Designing a minibinder against a Pseudoalteromonas rhodanese domain-containing protein

An asparagine on a target helix is the landmark of this site, because two helices of the starting binder meet over it. The target is a rhodanese domain-containing protein from Pseudoalteromonas, and the binder is a 69-residue minibinder. All structures and outcomes here come from computation, and none from experiment.

Target sequence: MLTSPQDILKTVRPNQRCISAQQAKAEIATNQGLLIDVREPQEHQEKAAPGAMNIPRGVLEFQLPNLEKDPSRPLYLHCAAGGRAVFAAEQLTRIGYQNVSVITCKAEEVCQVFA

Starting binder sequence: SYNPLAMRNAMRRLTIILMEGSGSPGAAREVRRLIRRARRLIKKIKNPNQKAFRQQRLAENIEEFEAEQ

Structure prediction before any mutation:
């Protein structure tokens, strides 16, 4: 029997720091955090928030530690609708990143806010 | 130093027990243990936004726990 994504998210989402795109933008303006788009490259190529680094969820935990070695660096993850970013944030926490936040807005709003 | 994996594990376990019900004496004891552990871990958080988030989530969990007692 497979566990549904909805059942998994019941215990994962409440324990991720989930914020709006507006709050993330305000924080990045002061703390120099990284905005990371965990969607697939084609999604990013079609429409992307300015300044966002695209690292697909499927390779995030393999690639990000080579690019950002400071576990205290503020990280702000977004995807299309929030689900992929929540799972990605959980994996980054397991690796040792201490300051991970999820932007729960849809990608269209993230793009709009960061424009 | 702050251990984000330990924090994640404590908070996730706390969430699961509260969703399943914390009325039994065994579940209530485990919740109290996890609350104490979470408080110790939160003290080590240096980033104020992350600390505030964890404090708020823990306070909400404590409130839910007390309502079940």
């Amino acid at each position: 029997m497979l566990t549904s994504p909805q059942d998994i998210l019941k215990t994962v989402r409440p324990n991720q720091r989930c914020i709006s795109a507006q709050q993330a933008k305000a924080e990045i303006a002061t703390n120099q955090g990284l905005l990371i788009d965990v969607r697939e490259p084609q999604e990013h190529q079609e429409k992307a928030a300015p300044g966002a680094m695209n690292i697909p969820r499927g390779v995030l935990e393999f690639q990000l530690p080579n690019l950002e070695k400071d576990p205290s660096r503020p990280l702000y993850l977004h995807c299309a609708a929030g689900g992929r970013a929540v799972f990605a944030a959980e994996q980054l926490t397991r690796i040792g990143y201490q300051n991970v936040s999820v932007i729960t807005c849809k990608a269209e709003e993230v793009c709009q806010v960061f424009a | 130093s702050y251990n984000p994996l330990a924090m994640r594990n404590a908070m996730r376990r706390l969430t699961i027990i509260l969703m399943e019900g914390s009325g039994s004496p065994g579940a209530a004891r485990e919740v109290r243990r996890l609350i104490r552990r979470a408080r110790r871990l939160i003290k080590k958080i240096k980033n104020p936004n992350q600390k505030a988030f964890r404090q708020q989530r823990l306070a909400e969990n404590i409130e839910e726990f007390e309502a079940e007692q």

That asparagine is target N15, reached by binder helices 1 and 3. Each variant is made from the best design so far, called the working design, and compared with it.

1. T15G removes a helix 1 side chain that rests on target T11 and hydrogen bonds to target N15. In the prediction, this seems to hurt binding. Glycine makes no steady contact, and binder I16, M19 and R57 lose packing too, although binder R8 and R54 gain bonds to N15. Lost contacts and a more flexible helix may both contribute. T15 stays.

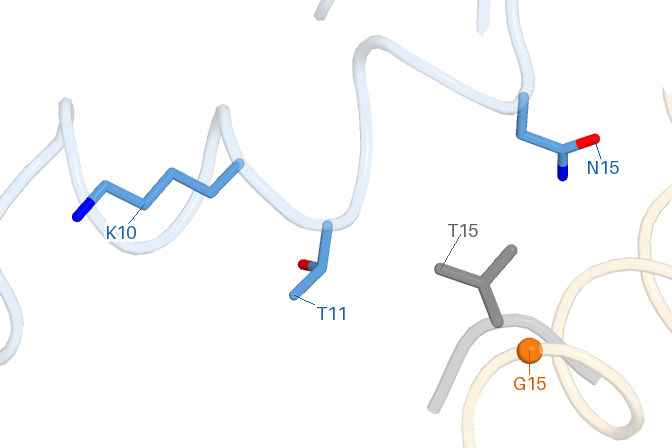
Binder T15G, with the old residue in gray, the new in orange, and target K10, T11 and N15 in blue. Each close-up shows one of several predicted models, with close polar atoms joined by dashes; the discussion ignores those that don't recur across predictions.

2. F53N puts a small amide in place of the helix 3 ring that lies across target N15, Q16 and R17. According to the structural model, binding decreases greatly. The binder can no longer be placed reliably, suggesting that the ring's broad surface helps seat this helix. F53 stays.

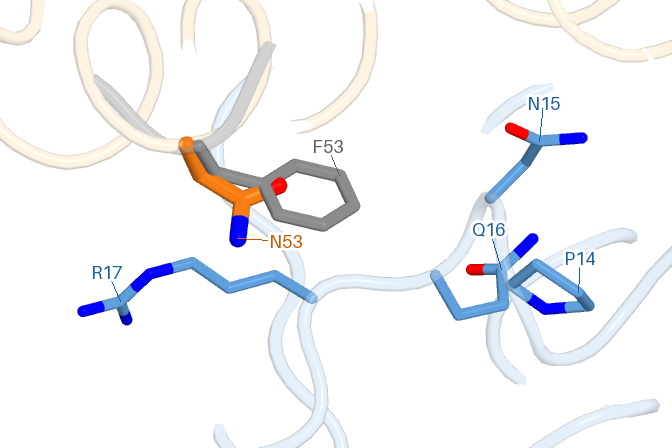
Binder F53N, overlaid on the earlier pose, beside target P14, N15, Q16 and R17.

3. Q50R changes a helix 3 glutamine that hydrogen bonds to target N99 and the backbone of target V100. Against the working design, the variant loses heavily on predicted affinity and is dropped. No dependable pose emerges. Arginine is probably too long to reproduce those bonds, and it brings positive charge toward target R17.

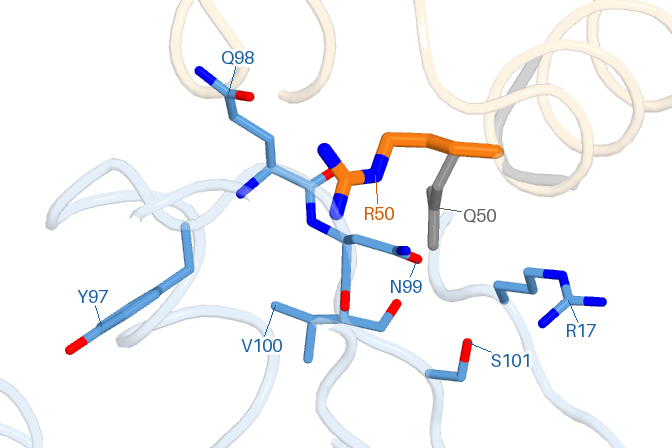
Binder Q50R, overlaid on the earlier pose, near target R17, N99, V100 and S101.

4. M19W enlarges a helix 1 residue that touches target K10. Computed affinity falls far below that of the working design, so methionine stays. Tryptophan touches both target K10 and T11, so the contacts do not explain the loss; its rigid bulk may fit poorly here.

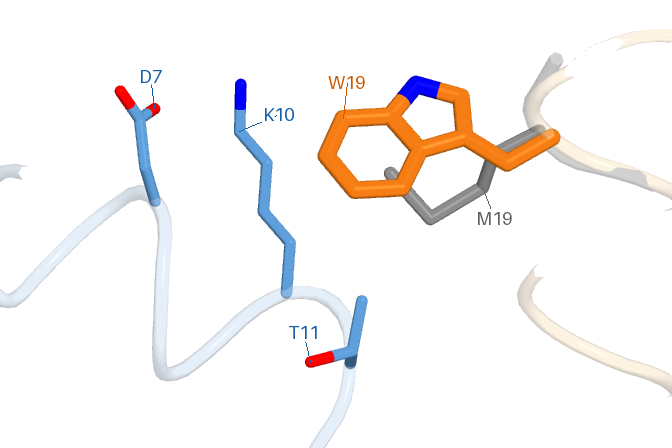
Binder M19W beside target D7, K10 and T11.

5. N49D gives a negative charge to a helix 3 residue lying against target R17. Predicted binding strength grows, and the change is carried forward. Aspartate keeps that contact, while binder R12 gains packing against target T11. Attraction to the positive R17 plausibly outweighs repulsion from nearby target E27.

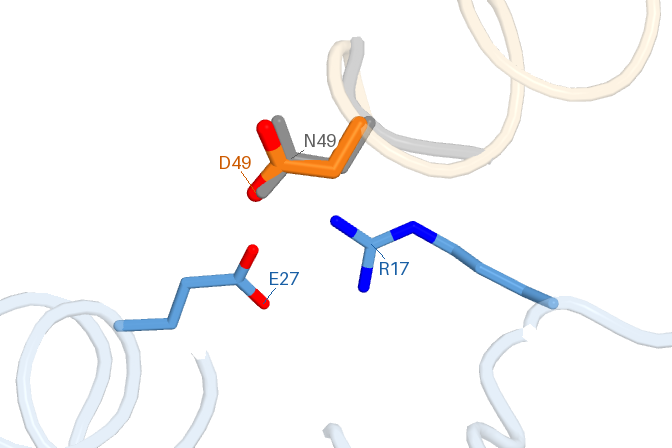
Binder N49D with target R17 and E27.

6. R54L replaces a helix 3 arginine that hydrogen bonds to the backbone of target N15. This seems to hurt modelled binding badly, and R54 stays. The variant has no trustworthy placement. Leucine gives up the bond, the charge and some reach at once, and which loss matters is unclear.

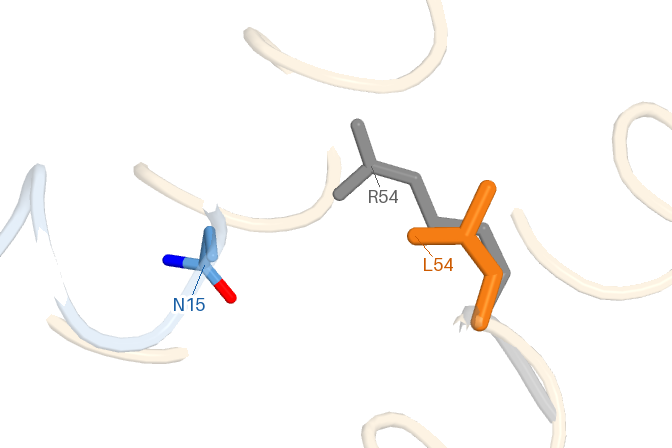
Binder R54L, overlaid on the earlier pose, beside target N15.

7. R12M changes a helix 1 arginine that leans on target T11 and hydrogen bonds to it. According to the model, binding is essentially unaffected, and the change is not kept. Methionine covers target T11 and V12, but binder M11 loses its hold on target N15. The gains and losses may cancel.

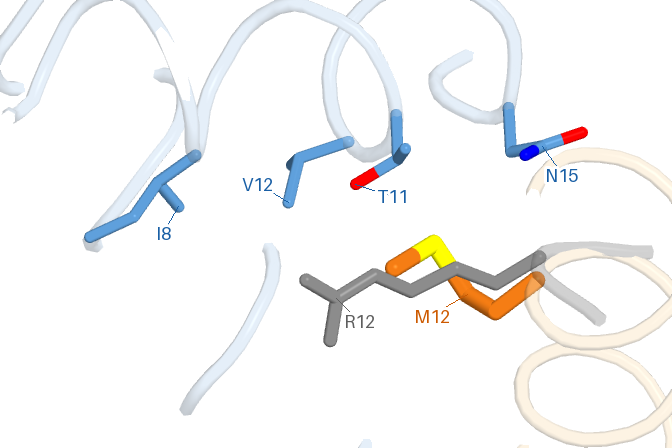
Binder R12M among target I8, T11, V12 and N15.

8. N61L alters a helix 3 position with no steady target contact. The variant wins on predicted affinity and becomes the working design. Leucine only grazes target N15, too little to explain the gain. It favors helices more than asparagine does, so it may steady the binder itself.

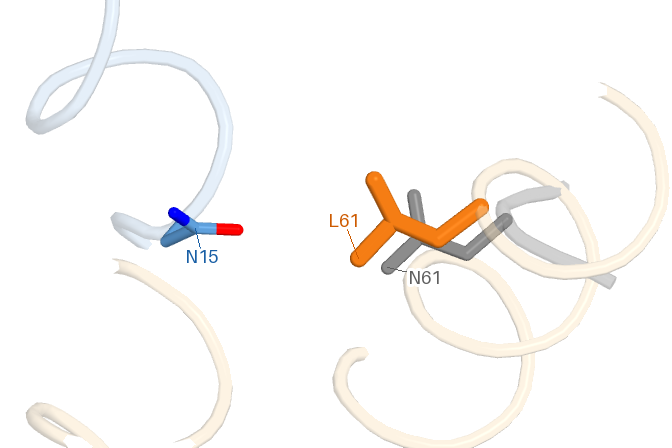
Binder N61L near target N15.

9. P4S, R12Q, I16L and Q50T come together. On helix 1, P4 sits against target G96, Y97 and Q98, while R12 and I16 touch target T11; on helix 3, Q50 bonds to target N99 and V100. Predicted binding strength shrinks sharply, and none is kept. No reliable complex is found. Threonine may be too short for the bonds at position 50, but no single change can be blamed.

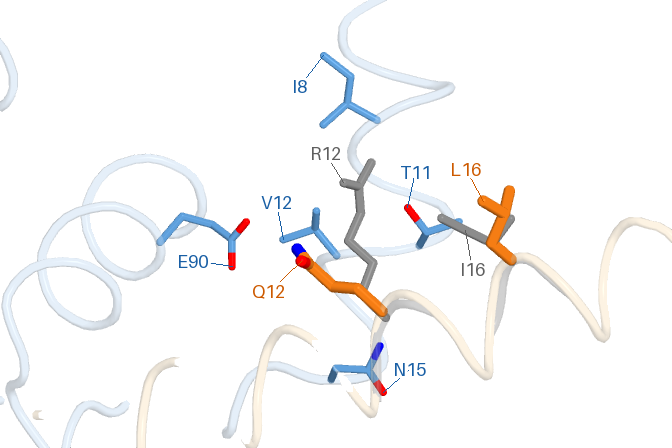
Binder R12Q and I16L, overlaid on the earlier pose, with target I8, T11, V12, N15 and E90.

10. Q50L swaps the glutamine bonded to target N99 and V100 for a nonpolar residue of similar size. This seems to hurt predicted binding, so Q50 stays. Leucine still touches N99 but cannot make the side-chain hydrogen bonds. Together with Q50R, this suggests that the position needs both polar groups and suitable reach.

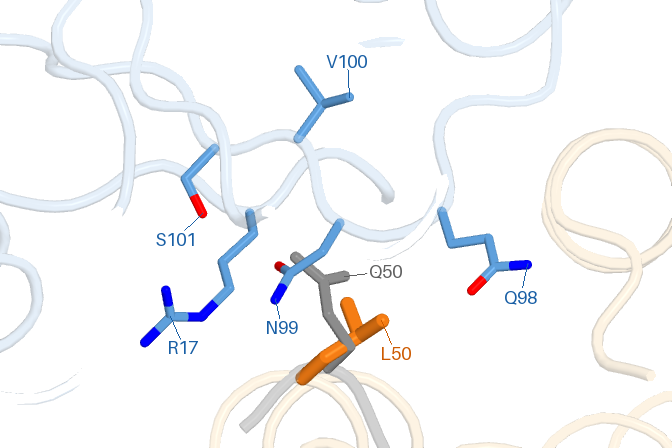
Binder Q50L beside target R17, Q98, N99, V100 and S101.

11. Y2F, M11L, R12M and M19Q change a loop residue and part of helix 1. Binder Y2 touches target Q98, M11 touches target N15 and bonds to it through the binder backbone, R12 bonds to target T11, and M19 lies against target K10 and T11. According to the model, binding increases, and all four are carried forward. F2 keeps Q98, L11 keeps the packing against N15, M12 spans target T11, V12 and N15, and Q19 hydrogen bonds to T11. Binder Q50 gains a bond to target S101, while R54 loses its bond to the N15 backbone, which therefore looks dispensable here. R12M alone was neutral, so the gain probably involves the other changes or their combination.

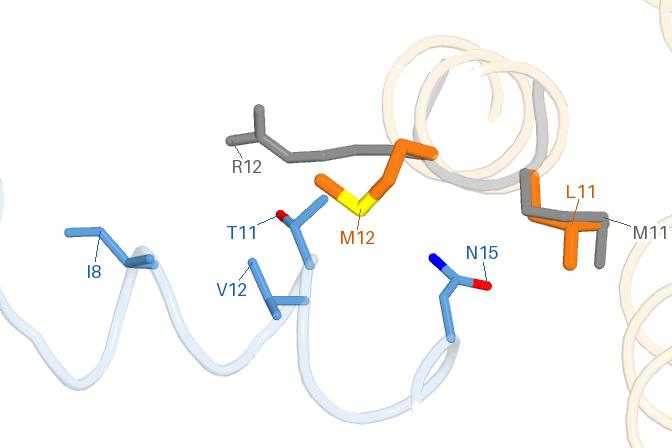
Binder R12M and M11L with target I8, T11, V12 and N15.

12. M12H puts a polar ring where methionine spans target T11, V12 and N15. Computed affinity roughly matches that of the working design, which keeps M12. Histidine touches only T11, but binder L11 gains a backbone bond to N15, and binder D49 regains contact with target R17. Position 12 appears tolerant.

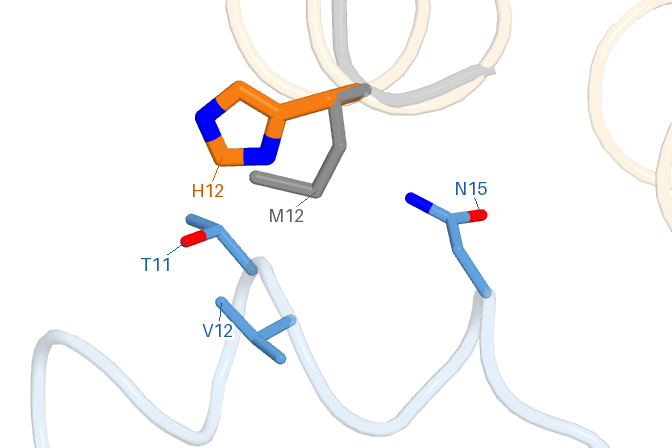
Binder M12H beside target T11, V12 and N15.

13. N47E adds negative charge to a binder loop residue that just brushes target N99. Predicted binding strength persists at about the same level, and N47 stays. Glutamate rests more fully against N99, but the extra contact apparently adds little.

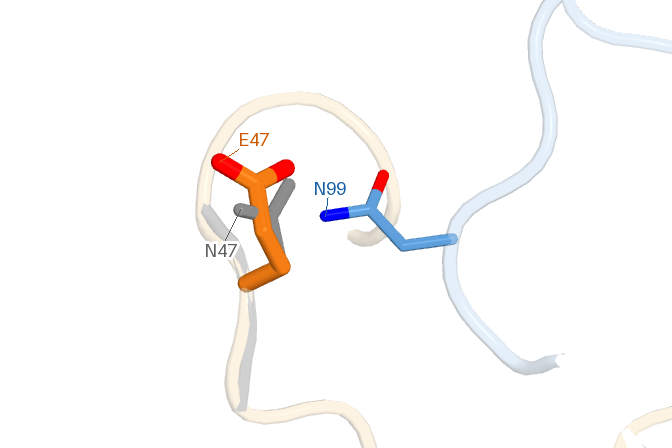
Binder N47E beside target N99.

14. L11F, Q19H, D49Y and F53Q alter both contacting helices. Binder L11 touches target N15, Q19 bonds to target T11, D49 sits near target E27, and F53 covers target N15 through R17. The set seems to hurt modelled binding severely and is discarded. The binder's placement becomes uncertain. Losing the F53 ring is a likely contributor, given F53N, though the other changes may add to it.

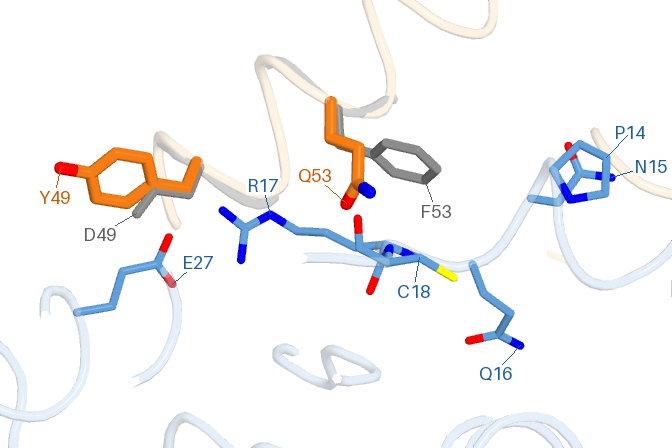
Binder F53Q and D49Y, overlaid on the earlier pose, with target N15, Q16, R17 and E27.

15. D49R reverses the charge of the helix 3 residue near target E27. According to the model, binding decreases greatly, so D49 stays. Arginine forms a salt bridge with E27, but also presses against the positive target R17, and binder M12 loses target N15. Aspartate ahead of asparagine, with arginine faring badly, suggests that matching R17 matters more than matching E27.

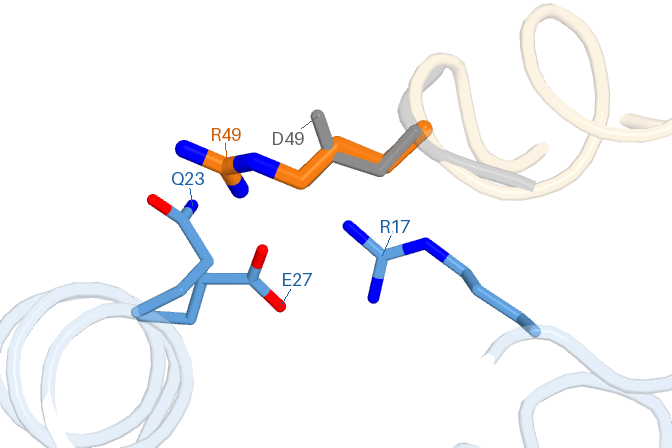
Binder D49R with target R17, Q23 and E27.

16. N47S shortens the loop residue that skims target N99. The variant roughly ties with the working design on predicted affinity and is not kept. Serine's contact is similarly faint, while binder D49 and Q50 gain contact with target R17. As with N47E, this position seems to contribute little.

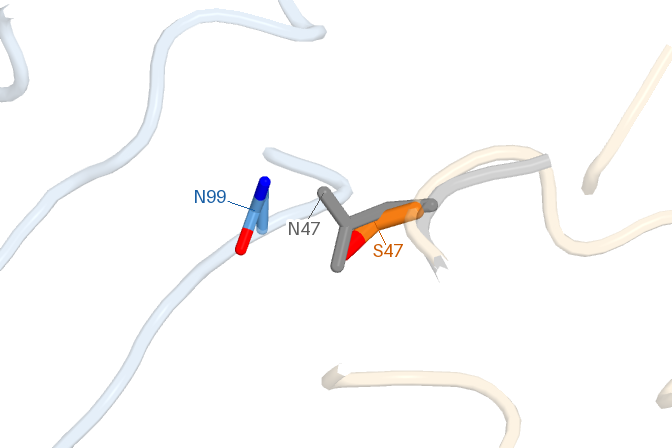
Binder N47S beside target N99.

17. F2Y, E20R, D49N and L61Q come together. Binder F2 touches target Q98 and D49 lies near target E27, while E20 on helix 1 and L61 on helix 3 have no steady partner. Computed affinity decreases relative to the working design, which stands. Y2 keeps Q98, R20 makes no lasting contact, N49 meets target R17, and Q61 grazes target N15. Binder L11 and R54 regain bonds to N15, but M12 loses N15 and Q50 loses target S101. Undoing the individually favorable changes at 49 and 61 may explain the drop, although this variant cannot separate the causes.

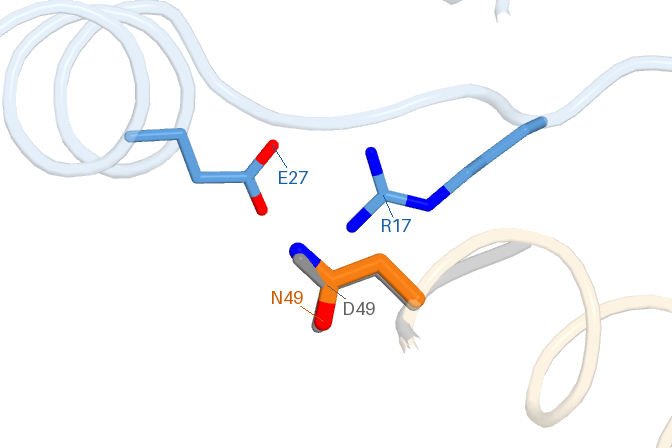
Binder D49N with target R17 and E27.

The best design overall is variant 11, which carries Y2F, M11L, R12M, M19Q, N49D and N61L. It is predicted to bind far better than the start, with a confidently modelled interface.

Final binder sequence: SFNPLAMRNALMRLTIILQEGSGSPGAAREVRRLIRRARRLIKKIKNPDQKAFRQQRLAELIEEFEAEQ

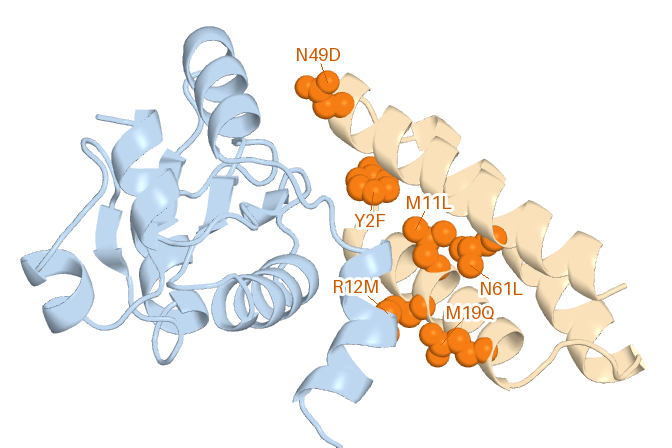
The final complex, with the target in pale blue, the binder in pale orange, and side chains that differ from the start as orange spheres.

The predictions favor a binder that surrounds target N15 with two helices. On helix 3, they favor an aromatic ring at 53 across target N15 to R17, and glutamine at 50 to hydrogen bond with target N99, V100 and S101. They also prefer aspartate at 49 near target R17, arginine over leucine at 54, and leucine at 61, though the last two make no steady contact in the final model.

On helix 1, they favor threonine at 15, bonded to target N15. Nonpolar L11 and M12 and hydrogen-bonding Q19 are supported only as a group with F2. Binder P4 against target G96 to Q98, I16 against target T11, R8 in a salt bridge with target E90, and R57 bonded to target P14 and N15 complete the interface, but none is tested alone. Binder positions 12 and 47 tolerate the single changes tried.

The predictions argue against glycine at 15, tryptophan at 19, arginine at 49, arginine or leucine at 50, and a small polar residue at 53. A new contact, even a salt bridge, does not by itself mean better predicted binding.